Antibody variants against a PTS sugar transporter

The target is a PTS sugar transporter from Actinomycetes.

Target sequence: MRYRDETDPQRAARLHAKTREKDMATKAEKIVAGLGGIENIDEIEGCITRLRTEVHDASKVDEAALKAAGAHGVVKMGTAIQVVIGTDADPIAADIEDMM

Starting antibody Fv, numbered sequentially along each chain: VH: QVQLVQSGAEVKKPGSSVKVSCKASGYTSTSYSSSWVRQAPGQGLEYLGIIFFRTGRTNYNEKFKGRVTITADKSTSTAYMELSSLRSEDTAVYYCARRISYRLTGGRPIWVWGQGTMVTVSS VL: DVVMTQSPLSLPVTLGQPASISCRSSQSLEVLEGDNDLYWFQQRPGQSPRRLIYEASNRYSGVPDRFSGSGSGTDFTLKISRVEAEDVGVYYCMQHLGYPRTFGQGTKLEIK

Predicted starting complex, target first:
Amino acid sequence: MRYRDETDPQRAARLHAKTREKDMATKAEKIVAGLGGIENIDEIEGCITRLRTEVHDASKVDEAALKAAGAHGVVKMGTAIQVVIGTDADPIAADIEDMM
Amino acid sequence: QVQLVQSGAEVKKPGSSVKVSCKASGYTSTSYSSSWVRQAPGQGLEYLGIIFFRTGRTNYNEKFKGRVTITADKSTSTAYMELSSLRSEDTAVYYCARRISYRLTGGRPIWVWGQGTMVTVSS
Amino acid sequence: DVVMTQSPLSLPVTLGQPASISCRSSQSLEVLEGDNDLYWFQQRPGQSPRRLIYEASNRYSGVPDRFSGSGSGTDFTLKISRVEAEDVGVYYCMQHLGYPRTFGQGTKLEIK
Repeated sequence: MRYRDETDPQRAARLHAKTREKDMATKAEKIVAGLGGIENIDEIEGCITRLRTEVHDASKVDEAALKAAGAHGVVKMGTAIQVVIGTDADPIAADIEDMM
Repeated sequence: QVQLVQSGAEVKKPGSSVKVSCKASGYTSTSYSSSWVRQAPGQGLEYLGIIFFRTGRTNYNEKFKGRVTITADKSTSTAYMELSSLRSEDTAVYYCARRISYRLTGGRPIWVWGQGTMVTVSS
Repeated sequence: DVVMTQSPLSLPVTLGQPASISCRSSQSLEVLEGDNDLYWFQQRPGQSPRRLIYEASNRYSGVPDRFSGSGSGTDFTLKISRVEAEDVGVYYCMQHLGYPRTFGQGTKLEIK
């Protein structure tokens, strides 16, 4: 059985890619927590560098937690919450939609 | 191609209620929201509220002071708007509108509007 | 509520000439990194509104390139470089930043 056997650079590249995927999923979980949990999110959309979200209860949105999760800024207008997170916005939005 | 088809025109007396339906075809209902907008004759557009199909939650324009109720039926991809305690100034065309996100294709969200439902309130 | 104010409210234009419609908001529609939550819709006579411009300056697919949007913050403009007969109708700006969503009063474009 040949499992296996990838050259060292290819194996290292796969491990780094797999670690990056896990880090992105963890960032998605932290952003969801900062938005008040998955049940607080009515709608979410990736917009290149920001997440455009609609939440149920804006008082559950923790801006400090969002910034600790990597947000560069948070714009709140009632229950419309936008989270600026950089070029990872679309894959993070996809990860969050998968939690739904 | 998403189409929004609304129920037919209605004539109502003051003090009664009207319920307008809006059925979407061409996608599943679980990923979208439905907004309602009205237009009195010769006037501009006025936002009534929204329902989020995922959660069943709503957000209403406070101007209507609890007279508007928006509901949804996910199994038929249909949203409903009910306006109670009708007055003559509620005479308008009522539109449903949805913002549709095609996440997996990378496309920007698009607005799709229904054909409108005329509601006439007269004695 | 965010108040949206359009001018002019009535816009008679000669075929083939440019048209310009202004929209002002009572507060900034700019989000971080320069995006603006401002949308333009067209409503032809007897029809429901249809999408034209998203996020102040971006045409939706299928919208002719004679339509362009510009502006940021509180001041926005829709331009039609050469008006055609099918451009007759009412044009609305809308803010999508907060609830309730609010529209400008509409600008009625007519051929004179």

All structures and binding effects here are computed predictions, with no experimental measurements behind them.

1. Heavy R57, in CDR-H2, forms a salt bridge with target D42, hydrogen-bonds to the backbone of target E39 and rests against target H56. In predicted binding, is heavy R57→Q an improvement or a regression over the starting design? A large regression. No reliable bound arrangement emerges, so the new contacts are unknown. This acidic patch probably favors a positive charge, which glutamine lacks. The start remains the running best.

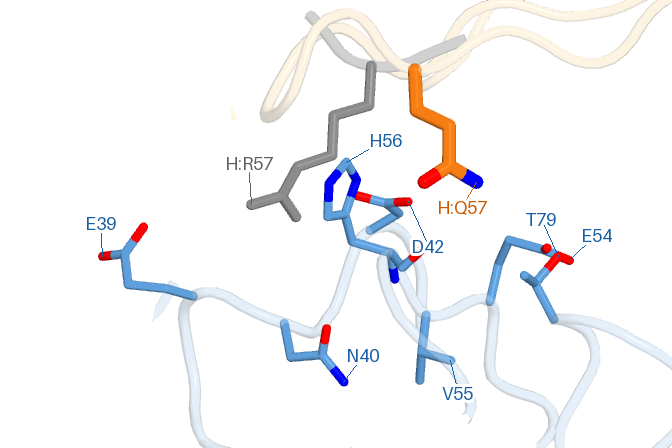
Heavy R57→Q near target E39, D42 and H56, with the old side chain gray, the new one orange and target residues blue. Here and below, any dashes link polar atoms that lie close in one sampled model; the description keeps to bonds found in a majority of the models.

2. Light L97, in CDR-L3, lies against target M77. Is the light L97→D variant predicted to bind worse than the running best? No, they're comparable. The aspartate pairs with target R52 and hydrogen-bonds to target Q82. Light E55 also gains a bridge to target R52, while light D37 loses its bond to target Q82. Gains and losses appear to cancel, and leucine stays.

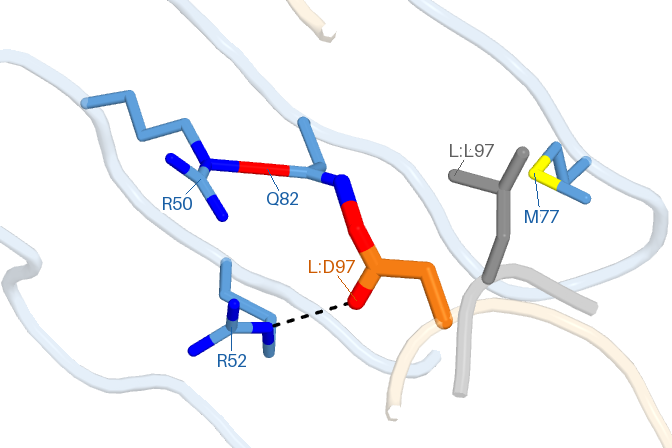
Light L97→D with target R52, M77 and Q82.

3. Heavy R99, in CDR-H3, bridges to target E45 but also sits near the like charge of target R52. Suppose someone swaps in heavy R99→E. Would that be an upgrade for predicted binding? No, a downgrade, and it is dropped. The complex cannot be modelled with confidence. Repulsion from target E45 may outweigh any attraction between the glutamate and target R52.

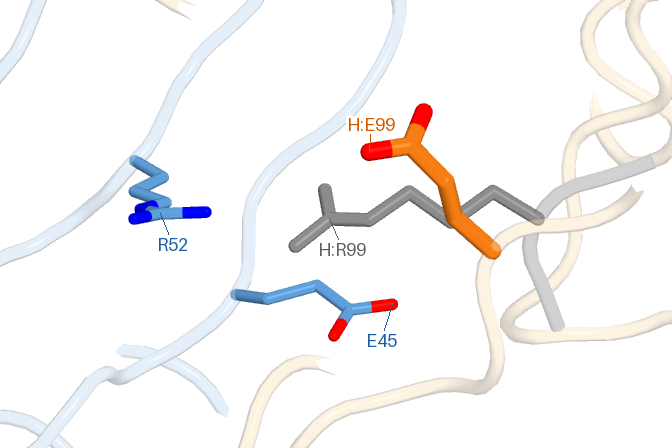
Heavy R99→E with target E45 and R52.

4. Light H96, in CDR-L3, leans on target R52 and hydrogen-bonds to it through both side chain and backbone. Does light H96→R make the antibody bind better? Yes, predicted binding goes up, and this becomes the running best. Arginine keeps the packing and backbone bond and adds salt bridges to target E43 and E45. Reaching these acidic strand residues seems worth the cost of placing a positive charge beside target R52.

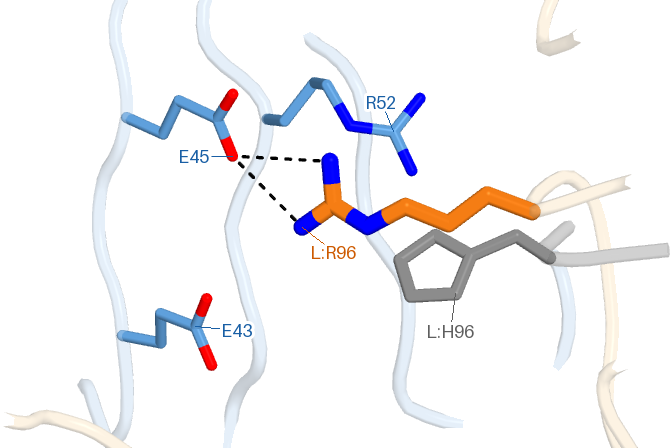
Light H96→R with target E43, E45 and R52.

5. In the running best, heavy Y32 of CDR-H1 contacts target E43 and E97, with a hydrogen bond to the latter. Is heavy Y32→F a predicted upgrade? No, more of a sidegrade. Phenylalanine lacks the hydroxyl and only grazes target E43. Heavy R99 may compensate, since it now packs against target E43 and E45 and bonds to the backbone of target I44. Tyrosine stays.

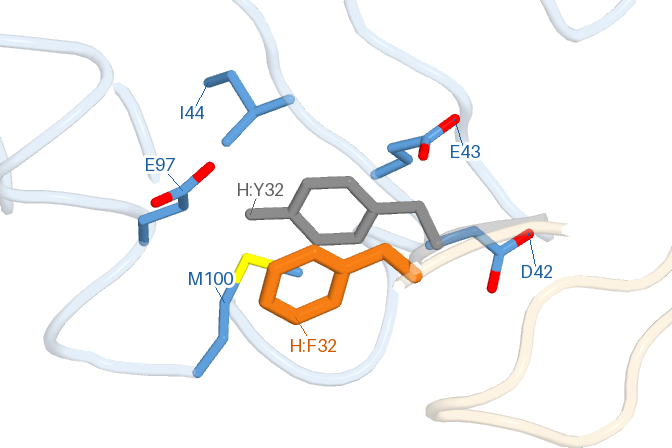
Heavy Y32→F with target E43, I44 and E97.

6. Heavy R57 now bridges to target D42 and E54 and hydrogen-bonds to target T79 and the V55 backbone. Heavy P109, in CDR-H3, rests on target E45. In predicted binding, is heavy R57→K + heavy P109→N an improvement or a regression? An improvement, and both substitutions carry forward. Lysine keeps the bridges and backbone bond, contacting target H56 instead of T79. Asparagine bonds to target E43 and the I44 backbone, and its own backbone bonds to target E45. Light D35 also gains a bond to target T49. Replacing proline, which cannot donate hydrogen bonds, may help, but neither substitution is tested alone.

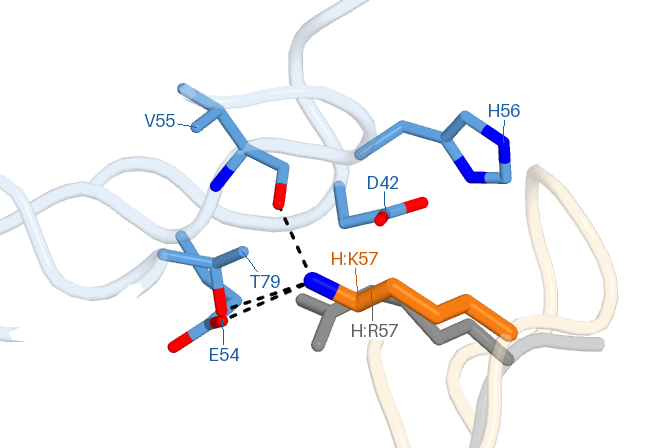
Heavy R57→K with target D42, E54, V55, H56 and T79.

7. Heavy R99 pairs with target E43 and E45, while heavy N109 hydrogen-bonds along that same strand. Is heavy R99→L + heavy N109→S predicted to bind worse than the running best? No, they're comparable. Leucine only brushes the two glutamates, and serine simply rests on target E45. The contacts do not explain why so little changes, but the result suggests that an uncharged residue can be tolerated at heavy 99. Neither substitution is kept.

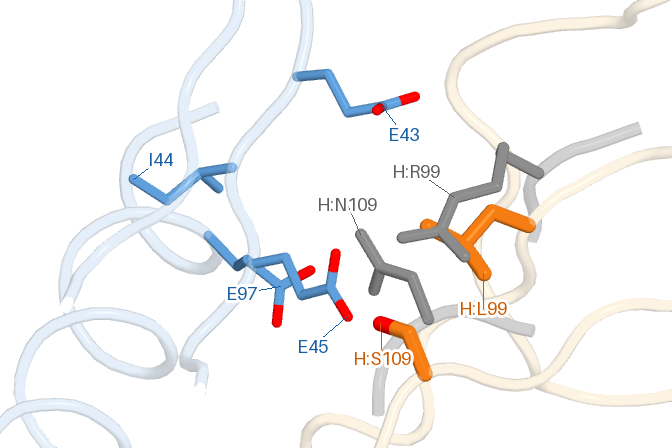
Heavy R99→L + heavy N109→S with target E43, I44 and E45.

8. Heavy K57 engages target D42, E54, V55 and H56. Light D35, in CDR-L1, bridges to target R50 and bonds to target T49. Suppose someone swaps in heavy K57→R + light D35→S. Would that upgrade predicted binding? No, it is a downgrade, and the pair is dropped. Arginine keeps the salt bridges but misses the target V55 backbone, and serine retains only packing against target R50. Heavy Y32 also loses its packing. Either substitution could be responsible.

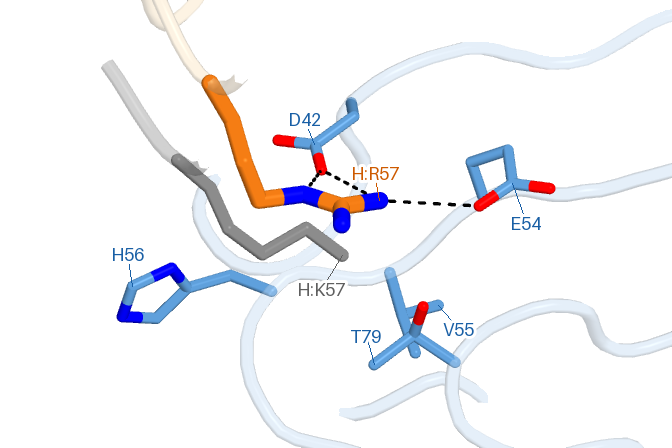
Heavy K57→R with target D42, E54, V55 and H56.

9. The ring of heavy F52, in CDR-H2, lies across target D42 and E54. Does heavy F52→E make the antibody bind better? No, it is predicted to bind far worse, and no dependable placement on the target is found. Glutamate removes the broad packing surface and would put a negative charge beside two acids, a likely source of repulsion. Phenylalanine stays.

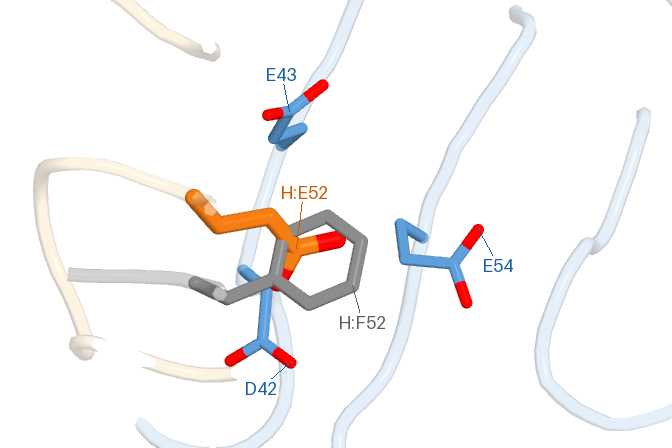
Heavy F52→E with target D42, E43 and E54.

10. Heavy R54, also in CDR-H2, hydrogen-bonds to the backbones of target I38 and I41 and touches target D42 and M100. Is heavy R54→I a predicted upgrade? No, a downgrade, so arginine stays. Only the contact with target D42 survives. The likely reason is that isoleucine's short, nonpolar side chain has neither the reach nor the donors to engage backbone carbonyls.

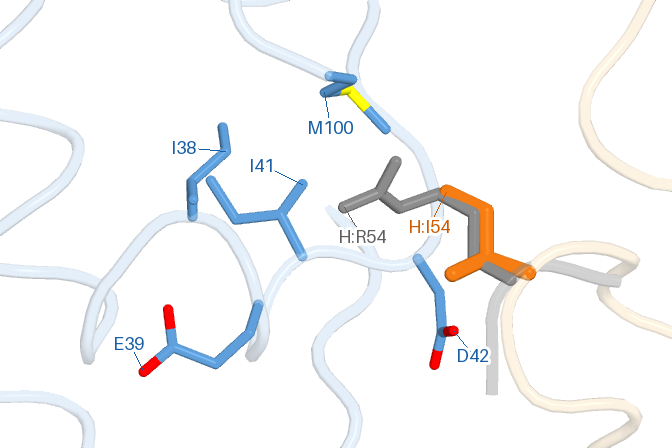
Heavy R54→I with target I38, I41, D42 and M100.

11. Heavy S101, in CDR-H3, hydrogen-bonds to target E97, and light E33, in CDR-L1, touches target V84. In predicted binding, is heavy S101→V + light E33→D an improvement or a regression? Neither; it performs on par and is not kept. Valine loses the hydrogen bond, while aspartate adds a bond to target T49 and a bridge to target R50. Light D35 and D37, respectively, lose those same interactions, and heavy T55 gains a backbone bond to target D42. The contacts seem mostly to be redistributed.

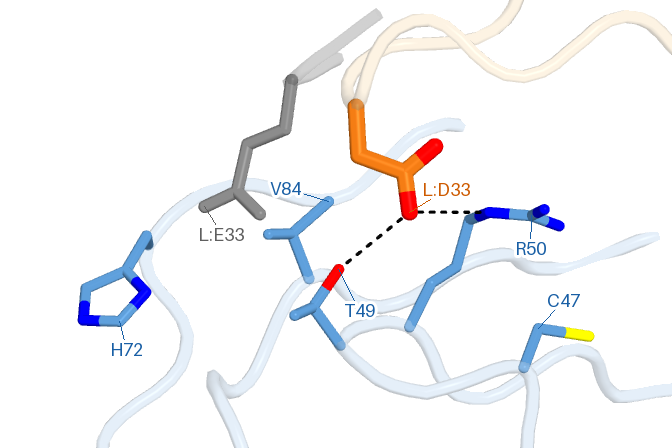
Light E33→D with target T49, R50 and V84.

12. Heavy Y32 sits against target E43, E97 and M100, and heavy F52 covers target D42 and E54. Is heavy Y32→H + heavy F52→L predicted to bind worse than the running best? Yes, far worse, and both are dropped. Histidine preserves the hydrogen bond to target E97 but leaves M100, while leucine shifts from target D42 to E43. Bonds from heavy T55 to target D42 and from light Y99 to target E54 disappear. Smaller side chains may fit this surface less well, though their separate effects are unknown.

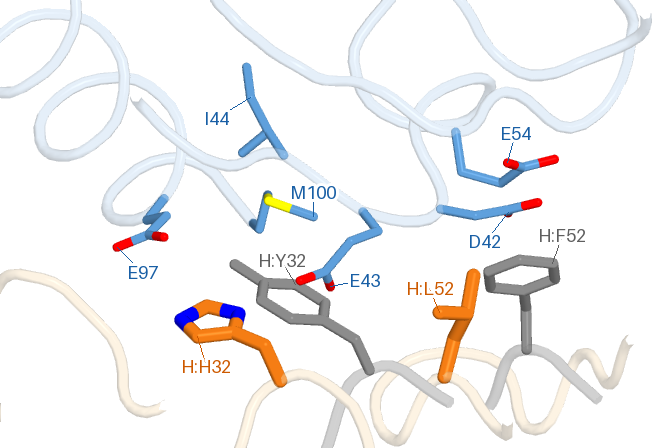
Heavy Y32→H + heavy F52→L with target D42, E43, E54, E97 and M100.

13. Heavy S101 bonds to target E97, and light R101, in CDR-L3, lies near the like charge of target R52. Suppose someone swaps in heavy S101→N + light R101→L. Would that upgrade predicted binding? No, it is a large downgrade, and neither is kept. Asparagine preserves the bond, and leucine makes no lasting target contact. Elsewhere, heavy Y32 loses packing with target E97, light E55 parts from target C47, and light Y99 loses its bond to target E54. The loops may have shifted, but the direct contacts do not explain so large a drop.

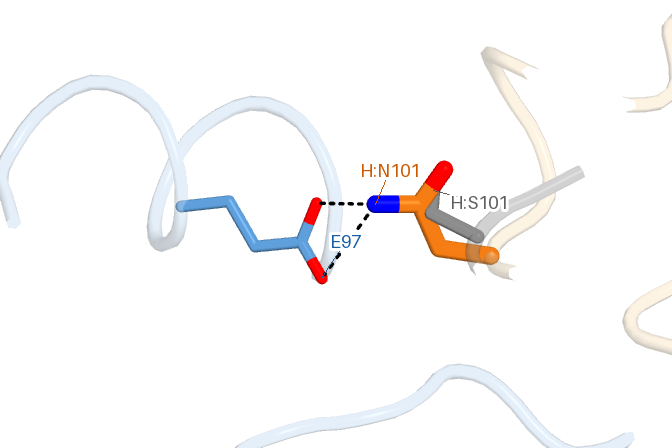
Heavy S101→N with target E97, the old binder superimposed on the new pose.

14. Light L97 still makes its hydrophobic contact with target M77. Does light L97→I make the antibody bind better? No, it is predicted to bind worse, so leucine stays. Isoleucine also touches target M77, although light E55 loses contact with target C47. Since aspartate is tolerated here, branching next to the backbone may matter more than hydrophobicity, but the contacts leave the cause unclear.

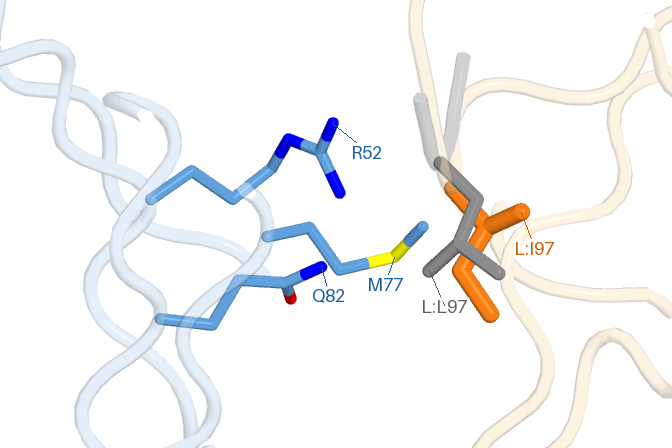
Light L97→I with target R52, M77 and Q82.

15. Heavy K57 bridges to target D42 and E54, while heavy R103, in CDR-H3, bridges to E97 and D98 on a target helix. Is heavy K57→Y + heavy R103→K a predicted upgrade? No, a downgrade, and it is set aside. Tyrosine touches only target H56, and lysine keeps the bridge to target D98 but merely packs against E97. Light R101 gains a bridge to target E54. Lost charge pairing is a plausible cause, though it cannot be assigned to one position.

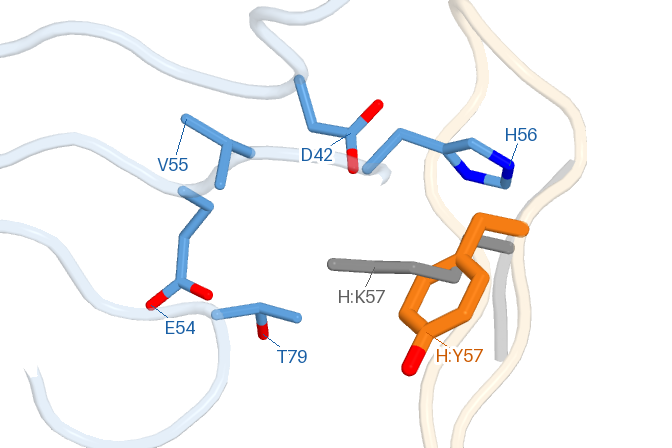
Heavy K57→Y with target D42, E54, V55 and H56.

16. Heavy T55, in CDR-H2, packs against and hydrogen-bonds to target D42 and H56. In predicted binding, is heavy T55→S an improvement or a regression? An improvement, and it becomes the running best. Serine bonds to target D42 through both hydroxyl and backbone, and still touches target H56 without bonding to it. Removing the methyl group may let the loop settle more favorably beside the aspartate.

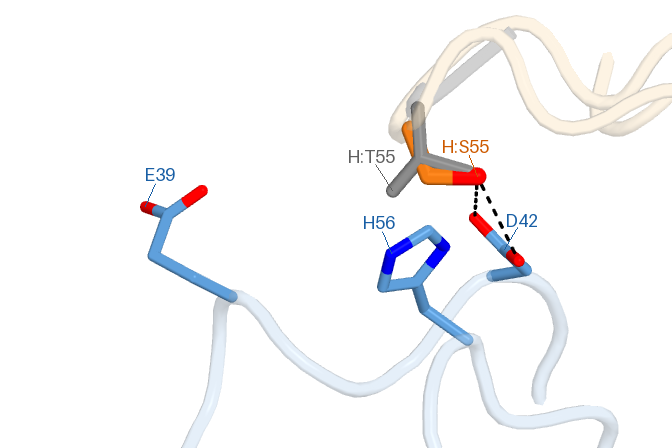
Heavy T55→S with target E39, D42 and H56.

17. Light R96 pairs with target E43 while lying close to target R52. Is the light R96→Y variant predicted to bind worse than the running best? Yes, worse, so arginine stays. Tyrosine rests on target R52 and makes a backbone bond to it, but the salt bridge is gone, and heavy R99 now lies near that target arginine. New contacts from heavy S55 to target H56 and from light Y99 to target E54 apparently fail to compensate. Like the comparison with histidine, this suggests that positive charge is valuable here.

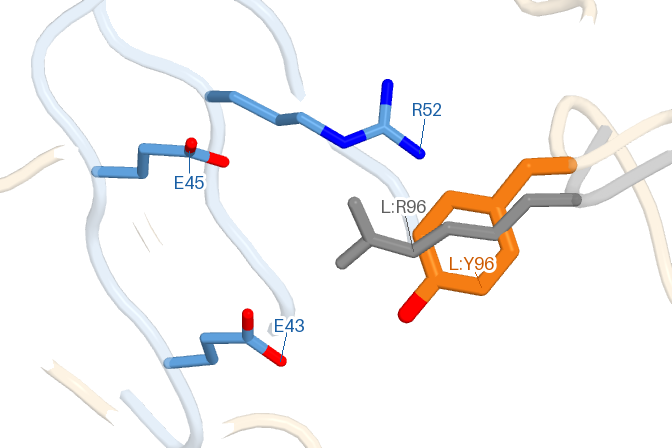
Light R96→Y with target E43, E45 and R52.

The best design overall carries heavy T55→S + heavy R57→K + heavy P109→N + light H96→R. It has a confidently modelled interface and is predicted to bind far better than the start.

Final sequence: VH: QVQLVQSGAEVKKPGSSVKVSCKASGYTSTSYSSSWVRQAPGQGLEYLGIIFFRSGKTNYNEKFKGRVTITADKSTSTAYMELSSLRSEDTAVYYCARRISYRLTGGRNIWVWGQGTMVTVSS VL: DVVMTQSPLSLPVTLGQPASISCRSSQSLEVLEGDNDLYWFQQRPGQSPRRLIYEASNRYSGVPDRFSGSGSGTDFTLKISRVEAEDVGVYYCMQRLGYPRTFGQGTKLEIK

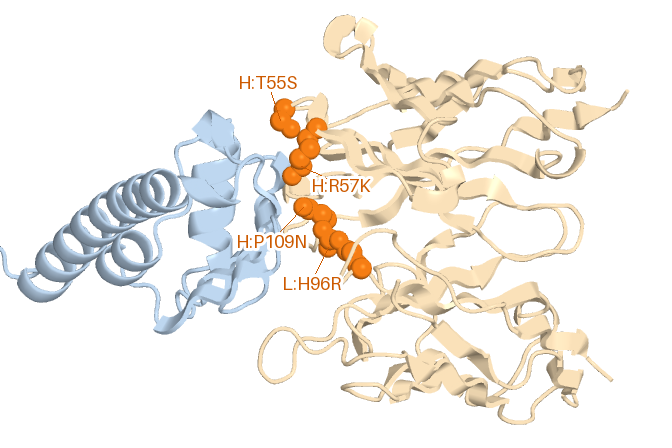
The final complex, with the target pale blue, the binder pale orange and side chains that differ from the start as orange spheres.

The predictions favor positive charges and hydrogen-bond donors facing the target's acidic D42, E43, E45 and E54. That means a basic residue at heavy 57, lysine in the best design, and arginine at light 96. They also favor phenylalanine at heavy 52 for packing, arginine at heavy 54 to reach the target backbone, and a small serine at heavy 55. Asparagine at heavy 109 is supported only as part of a pair.

Around this core, the favored design sets heavy Y32, S101 and R103 against target E97, light D35, D37 and E55 against the basic patch at target R50 and R52, and light L32 and L97 against the hydrophobic patch at target V75, M77 and V84. The predictions argue against glutamate at heavy 52 or 99, uncharged residues at heavy 57 or light 96, and isoleucine at heavy 54 or light 97. They also strongly disfavor the pairs heavy Y32→H + heavy F52→L and heavy S101→N + light R101→L.